# Case Study: A Minibinder Against an Invertase Inhibitor from Coffea

The target is an invertase inhibitor from Coffea.

Target sequence: MELSWSHRSSYFPLLLFFLAFLGYYSSCGEATQDLIERVCSKSKDPSFCTKALESDPRSRTANLAGLCQISIDLSTTNAKSTQALVTSLGKKATDKISKEIYNTCLENYTNSISVLGDCTKRLQAGDYAGVNIKASAAQTEVDTCDECFKERKLPEPPTLTNACQKEQKLCNIILVTANMLQGN

Starting binder, a minibinder: MSRVLSDDELDEQLEGAVEEAIRRRRRFRRSRGRRSSRRDDREDRELYRRMLEKMKKRAYEYRNQY

The predicted pose of the binder on its target:
């Protein structure tokens, strides 16, 4: 009960944890410009890939698994932004068919976000084939939204088209890095 | 050292992932108070086929890529 002396000493463990977090973010590996170039040369859009990975300061020191995690994080961020966009577009729509499409798209992006969370779990477990499978599922969910507009012969808002294209390219980076982690 | 799946193992995992996606769709419809229709069932079967085809194509392209 009389642990008032330990009050002051408990700050040292917290400070050590804080310093450990700082060192933890300084990952070891060969996350040089050369590694990013090797990854992005295998992507469907190398210039987009390079810009995307370099937009995250962690890419400067990331190894291959780190680049995979960065691409998962970028994909998740864009998917969440697109989910909000779809919600907004659905609220503005006045006709029944458009509302049905936006509801389907909302489901697609909700599922994609969940599956991208699964990618992180598979990556941490060293299950790189599982990362590929989950990222492909996320990408296919996103494709389904675009297909709804084509099937109904309705124009997709350019903002949603652009967000979908960005998501597909980000998920493609996940596929590339996971494939390379499998030893390819 | 990561393990490379055999073709049969990969196919099985791809089928499982698509089945999970279809189950998520059915749960989504139920959570919105909608019951499944005959049209929904046909659309789910068509989506299953399309998703599996796309995911197999991607998986084998990346497996066989250079």
């Amino acid at each position: 009960m009389e642990l008032s002396w330990s009050h002051r000493s408990s700050y040292f463990p917290l400070l050590l944890f804080f310093l450990a977090f700082l060192g933890y973010y300084s990952s070891c590996g060969e996350a040089t410009q050369d590694l990013i170039e090797r990854v992005c040369s295998k992507s469907k859009d190398p210039s987009f890939c390079t810009k995307a990975l370099e937009s995250d300061p962690r890419s400067r020191t990331a190894n291959l698994a780190g680049l995979c995690q960065i691409s998962i994080d970028l994909s998740t961020t864009n998917a969440k932004s697109t989910q909000a966009l779809v919600t907004s577009l659905g609220k503005k729509a006045t006709d029944k068919i458009s509302k049905e499409i936006y509801n389907t798209c909302l489901e697609n992006y909700t599922n994609s976000i969940s599956v991208l969370g699964d990618c992180t779990k598979r990556l941490q477990a060293g299950d790189y084939a599982g990362v590929n499978i989950k990222a492909s599922a996320a990408q296919t969910e996103v494709d389904t939204c675009d297909e709804c507009f084509k099937e109904r012969k309705l124009p997709e808002p350019p903002t949603l088209t652009n967000a979908c294209q960005k998501e597909q390219k980000l998920c493609n980076i996940i596929l590339v890095t996971a494939n390379m982690l499998q030893g390819n | 050292m990561s393990r490379v799946l055999s073709d049969d193992e990969l196919d099985e995992q791809l089928e499982g992932a698509v089945e999970e996606a279809i189950r998520r769709r059915r749960r989504f419809r139920r959570s919105r108070g909608r019951r499944s229709s005959r049209r929904d069932d046909r659309e789910d079967r068509e989506l299953y086929r399309r998703m599996l085809e796309k995911m197999k194509k991607r998986a084998y392209e990346y497996r066989n890529q250079y």

The structures and the direction of every binding change below were computed, and none was confirmed by measurement.

## 1. Q13R

The first mutant replaced Q13, in the binder's first helix, with arginine, and its predicted binding was stronger than that of the starting design. Q13 had only packed against the target's I133. R13 kept that contact and added a salt bridge with the target's D127. The likely reason is charge: a positive side chain suits a site beside an aspartate, while the long aliphatic part of arginine can still lie against isoleucine. The mutation was carried forward, and the R13 design became the template.

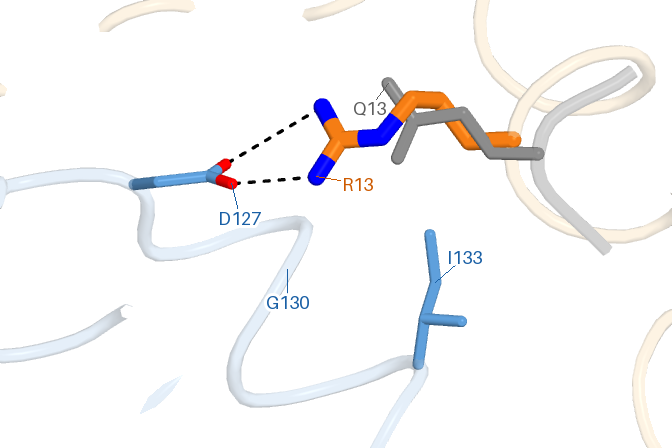
Q13R in close-up, with the old side chain in gray, the new one in orange and the target's D127, G130 and I133 in blue. Throughout, dashed lines are the polar contacts of just the one model drawn; the discussion ignores those that don't recur across predictions.

## 2. M55N

M55, in the binder's second helix, was changed to asparagine, and predicted affinity decreased. In the template, M55 packed on the target's I133, S136 and A137. N55 hydrogen-bonded to S136 and T140 but packed only on S136, losing its contacts with I133 and A137. The new polar contacts apparently did not repay the lost apolar ones, which fits a shorter, more polar side chain facing isoleucine and alanine. The template kept M55.

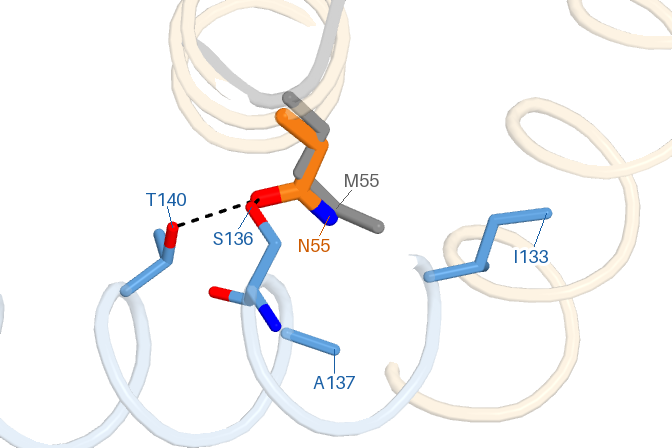
M55N in close-up, with the target's I133, S136, A137 and T140.

## 3. R32Q and Y66L

This mutant carried two mutations, R32Q near the end of the first helix and Y66L at the binder's C-terminus. The predicted effect was positive. At position 32 little changed, since both the arginine and the glutamine only grazed the target's N103. At position 66 the tyrosine had made no lasting contact, whereas L66 packed on the target's N179 and Q182. That new apolar contact may have helped, but the two mutations were not tested apart, so neither can be credited alone. Both were carried into the template.

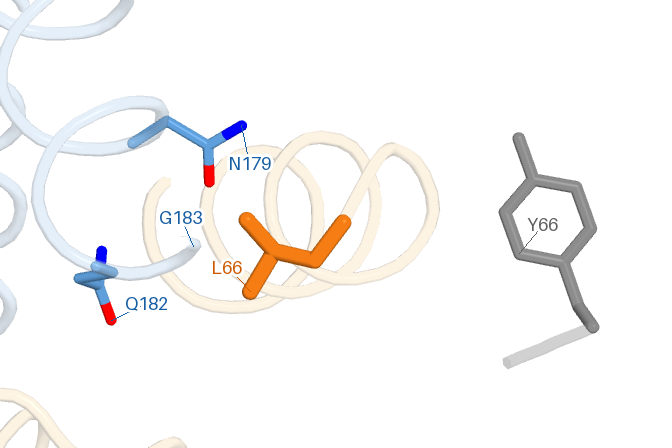
Y66L in close-up, the old binder laid onto the new pose, with the target's N179, Q182 and G183.

## 4. A17M and Y62Q

Here A17 in the first helix became methionine and Y62 in the second became glutamine. The modelled interaction got much weaker. M17 gained packing on the target's I133 and K134, where A17 had made only marginal contact. Y62, however, had packed on the target's L175, V176 and N179, hydrogen-bonded to N172, and made a backbone hydrogen bond to N179. Q62 kept only the packing on L175. The binder's E20 also lost its salt bridge with the target's K134. Losing a large aromatic side chain from an apolar patch is a plausible cause, though the pair leaves the shares unsettled. The template was unchanged.

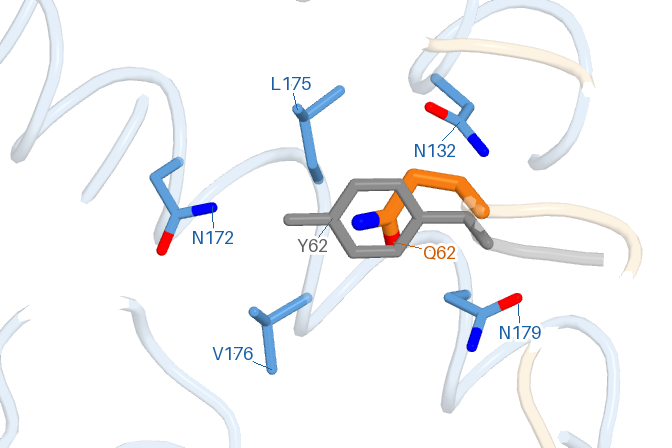
Y62Q in close-up, with the target's N132, N172, L175, V176 and N179.

## 5. R13Q and R24G

The next mutant combined R13Q, which undid the first mutation, with R24G one helical stretch further along. Predicted binding was far weaker. Q13 still packed on the target's I133 but no longer had the salt bridge with D127. G24 gave up a salt bridge with the target's D118, a hydrogen bond to S114 and packing on N111. Both mutations removed a positive charge that had been paired with an aspartate, which may explain the drop, but this mutant could not divide the loss between them. Both arginines stayed in the template.

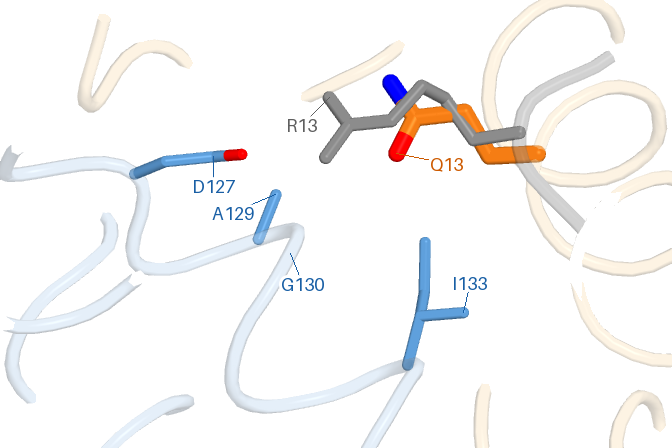
R13Q in close-up, with the target's D127, A129, G130 and I133.

## 6. L14Y and L66T

L14 in the first helix was changed to tyrosine, together with L66T at the C-terminus. Predicted affinity decreased sharply. Y14 still packed on the target's I133, as L14 had. T66 packed on N179 and formed a hydrogen bond to it, but lost the contact with Q182. The binder's R58 also lost its packing on the target's S136 and L175. A bulkier ring at 14 and a smaller, more polar side chain at 66 could each have cost something, and their effects were not separated. The template was retained.

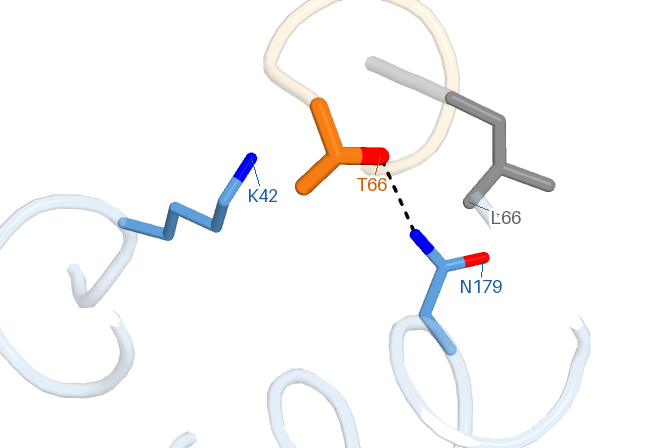
L66T in close-up, the old binder laid onto the new pose, with the target's K42 and N179.

## 7. R25K

R25, in the first helix, was replaced by lysine, and predicted binding was essentially unchanged. Both side chains packed on the target's E107 and formed a salt bridge with it. Arginine and lysine carry the same positive charge, so the near-equal result was probably a matter of charge conserved. With no gain predicted, the template kept R25.

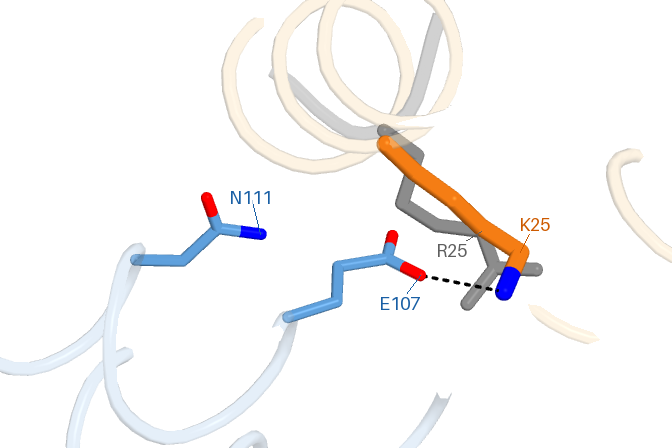
R25K in close-up, with the target's E107 and N111.

## 8. E20Y

In this mutant E20, in the first helix, became tyrosine, and the predicted effect was strongly negative. E20 had sat near the like-charged D118 of the target while forming a salt bridge with K134. Y20 merely skirted both residues. The binder's R24 also lost its salt bridge with D118, and Y62 its packing on V176. An uncharged ring could not replace the pairing with lysine, which probably mattered more than relief from the nearby aspartate. E20 remained in the template.

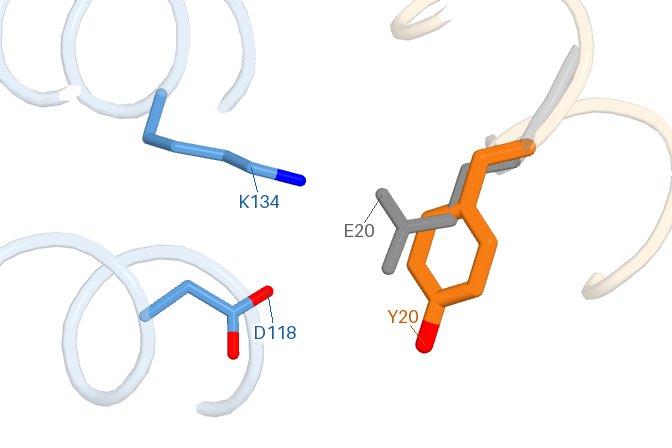
E20Y in close-up, with the target's D118 and K134.

## 9. R13L and L66T

R13 was changed to leucine, again alongside L66T. The modelled interaction got much weaker. L13 packed on the target's I133 but had no charge with which to hold D127. T66 lost the packing on N179 and Q182 and touched N184 instead. Nearby, the binder's S2 and L5 lost their contacts with Y128 and A129. The missing charge at 13 is one likely contributor, but the paired change at 66 prevents a firm assignment. The template did not change.

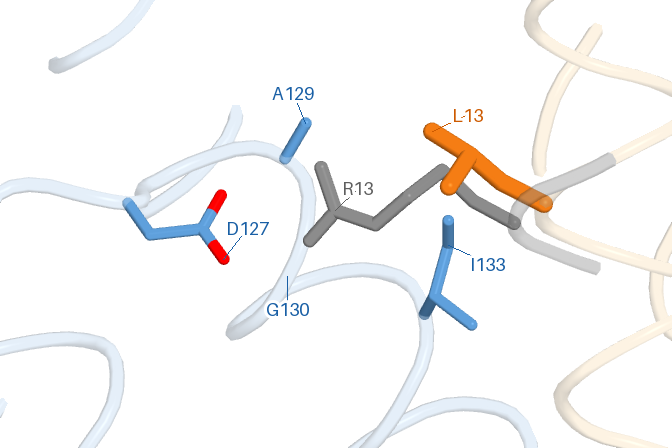
R13L in close-up, with the target's D127, A129, G130 and I133.

## 10. L5F

L5, in the loop before the first helix, was replaced by phenylalanine, and predicted affinity fell by a large margin. Both L5 and F5 packed on the target's A129, and no other contact changed. The contacts therefore do not explain the result. The larger ring may have fitted less well beside this small residue, but that is only a guess. The template kept L5.

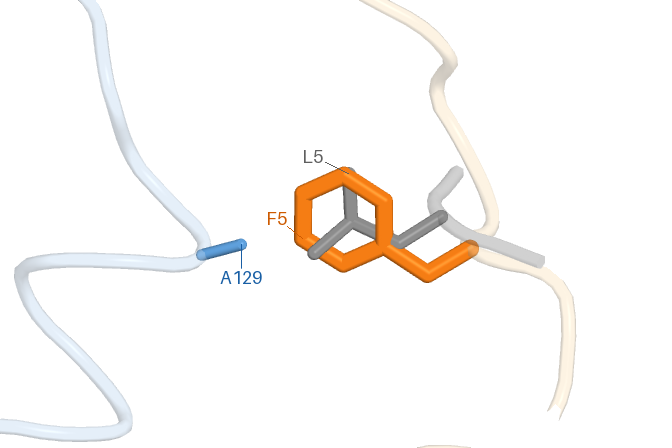
L5F in close-up, with the target's A129.

## 11. R24G and R25K

This mutant joined R24G to R25K, and predicted binding was stronger. K25 preserved the packing and salt bridge with the target's E107. G24 lost the salt bridge with D118, the hydrogen bond to S114 and the packing on N111, leaving only a slight contact with N111. Elsewhere, the binder's Q65 gained a hydrogen bond to N179. Because R25K alone had made no difference in this same template, the gain points to R24G or to the two together. The contacts do not show why losing R24 should help. Both mutations entered the template.

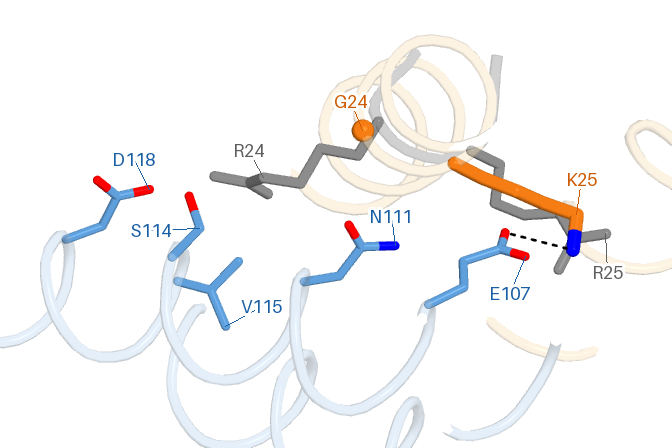
R24G and R25K in close-up, with the target's E107, N111, S114, V115 and D118.

## 12. R58V

R58, in the second helix, was changed to valine, and the predicted effect was neutral. R58 had hydrogen-bonded to the target's S136, Q139 and T140 and formed a salt bridge with D143. V58 lost all of these but kept the packing on S136 and L175. Meanwhile the binder's K54 formed a salt bridge with D143. The retained packing and this replacement charge pair may have offset the losses. R58 stayed in the template.

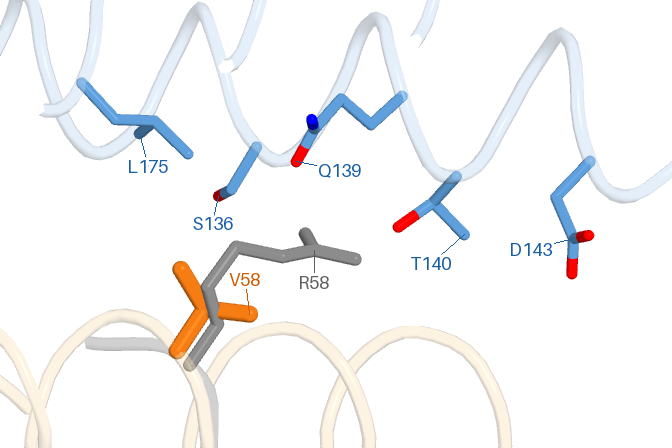
R58V in close-up, with the target's S136, Q139, T140, D143 and L175.

## 13. A17Q and E20Q

Two glutamines were introduced in the first helix, A17Q and E20Q, and predicted binding stayed about level. Q17 packed on the target's I133, K134 and A137 and hydrogen-bonded to K134. Q20 replaced the salt bridge with K134 by hydrogen bonds to both D118 and K134. Glutamine is neutral but polar, so it could plausibly serve between an acidic and a basic residue. Whether one mutation masked the other is unknown. Neither was adopted.

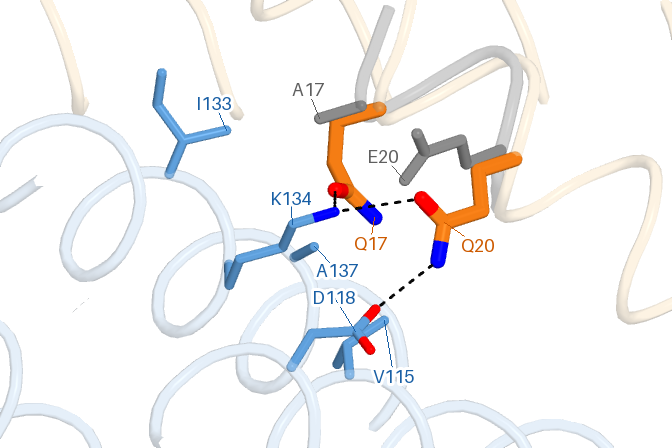
A17Q and E20Q in close-up, with the target's V115, D118, I133, K134 and A137.

## 14. F28H

F28, in the first helix, became histidine, and the modelled interaction got far weaker. F28 had packed on the target's L106 and E107. The mutant's placement on the target was too uncertain for its new contacts to be read. Histidine is smaller and more polar than phenylalanine, which probably suited the site beside leucine less well. The template kept F28.

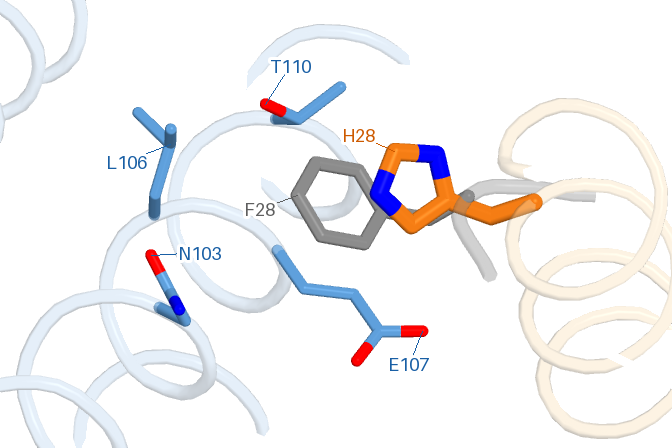
F28H in close-up, with the target's N103, L106, E107 and T110.

## 15. A17M and Y62H

A17M returned, this time with Y62H, and predicted affinity again decreased greatly. The template's Y62 packed on the target's L175, V176 and N179, with hydrogen bonds to N172 and N179. No dependable placement was predicted for the mutant, so what M17 and H62 touched cannot be stated. A smaller, more polar ring at 62 may have filled the apolar patch poorly, but A17M could also have contributed. The template was left as it was.

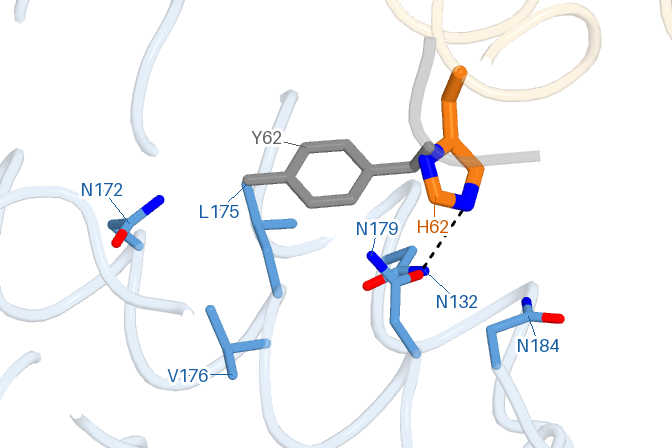
Y62H in close-up, with the target's N132, N172, L175, V176, N179 and N184.

## 16. D44F

D44, in the second helix, was replaced by phenylalanine, and predicted binding was stronger. Neither D44 nor F44 made a lasting contact with the target. Changes appeared elsewhere: the backbone of the binder's A21 hydrogen-bonded to N111, K25 added a salt bridge with E141, and R29 formed one with E107, while Q65 lost its hydrogen bond to N179. How a residue away from the interface would bring this about is not explained by the contacts. The mutation was carried forward.

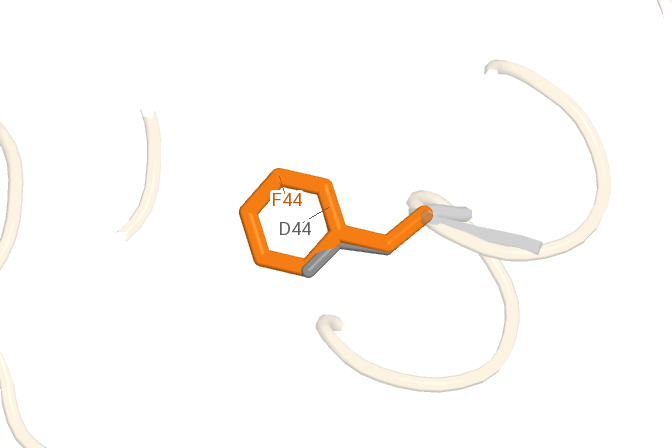
D44F in close-up, where no target residue is close enough to be drawn.

## The best design

The best design was this last mutant, which combined Q13R, R24G, R25K, R32Q, D44F and Y66L. Its predicted binding was far stronger than that of the starting design.

Final binder: MSRVLSDDELDERLEGAVEEAIRGKRRFRRSQGRRSSRRDDREFRELYRRMLEKMKKRAYEYRNQL

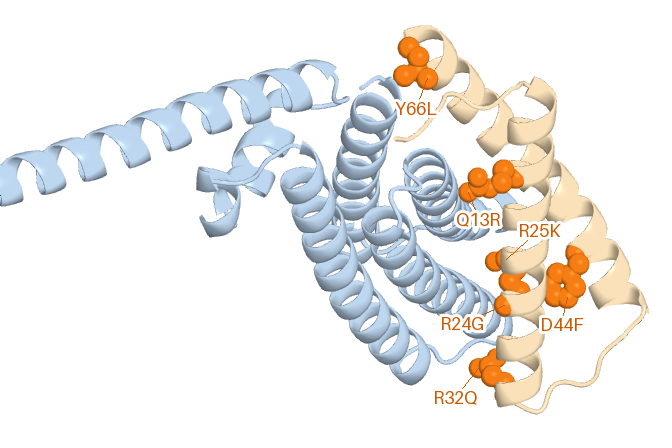
The whole final complex, with the target in pale blue, the binder in pale orange and the side chains that differ from the start as orange spheres.

## What this target wants from a binder

The predictions favored a first helix that matched charge to charge. Position 13 wanted arginine, near the target's D127 and I133; glutamine was weaker when compared directly, and leucine failed in a paired mutant. Position 25 accepted either arginine or lysine opposite E107. Position 20 favored glutamate beside K134, and glutamine appeared tolerable when paired with A17Q, but tyrosine was not. Charge was not welcome everywhere: glycine at 24 did well alongside K25, despite lost contacts.

Apolar and aromatic side chains carried other positions. The predictions favored phenylalanine over histidine at 28, near L106, and methionine over asparagine at 55, near I133 and A137. Tyrosine at 62 suited the patch around L175 and V176, though both replacements were tested together with A17M. Leucine was preferred to phenylalanine at 5. It also served at 14 and 66, where the evidence against tyrosine and threonine came only from combined mutations.

Position 58 was more forgiving, since valine matched arginine. Phenylalanine at 44 was favored for reasons the contacts leave open. Overall, the predictions advise against giving up the charge at 13, the aromatic ring at 28 or the apolar reach at 55, and against judging a mutation by its new contacts alone.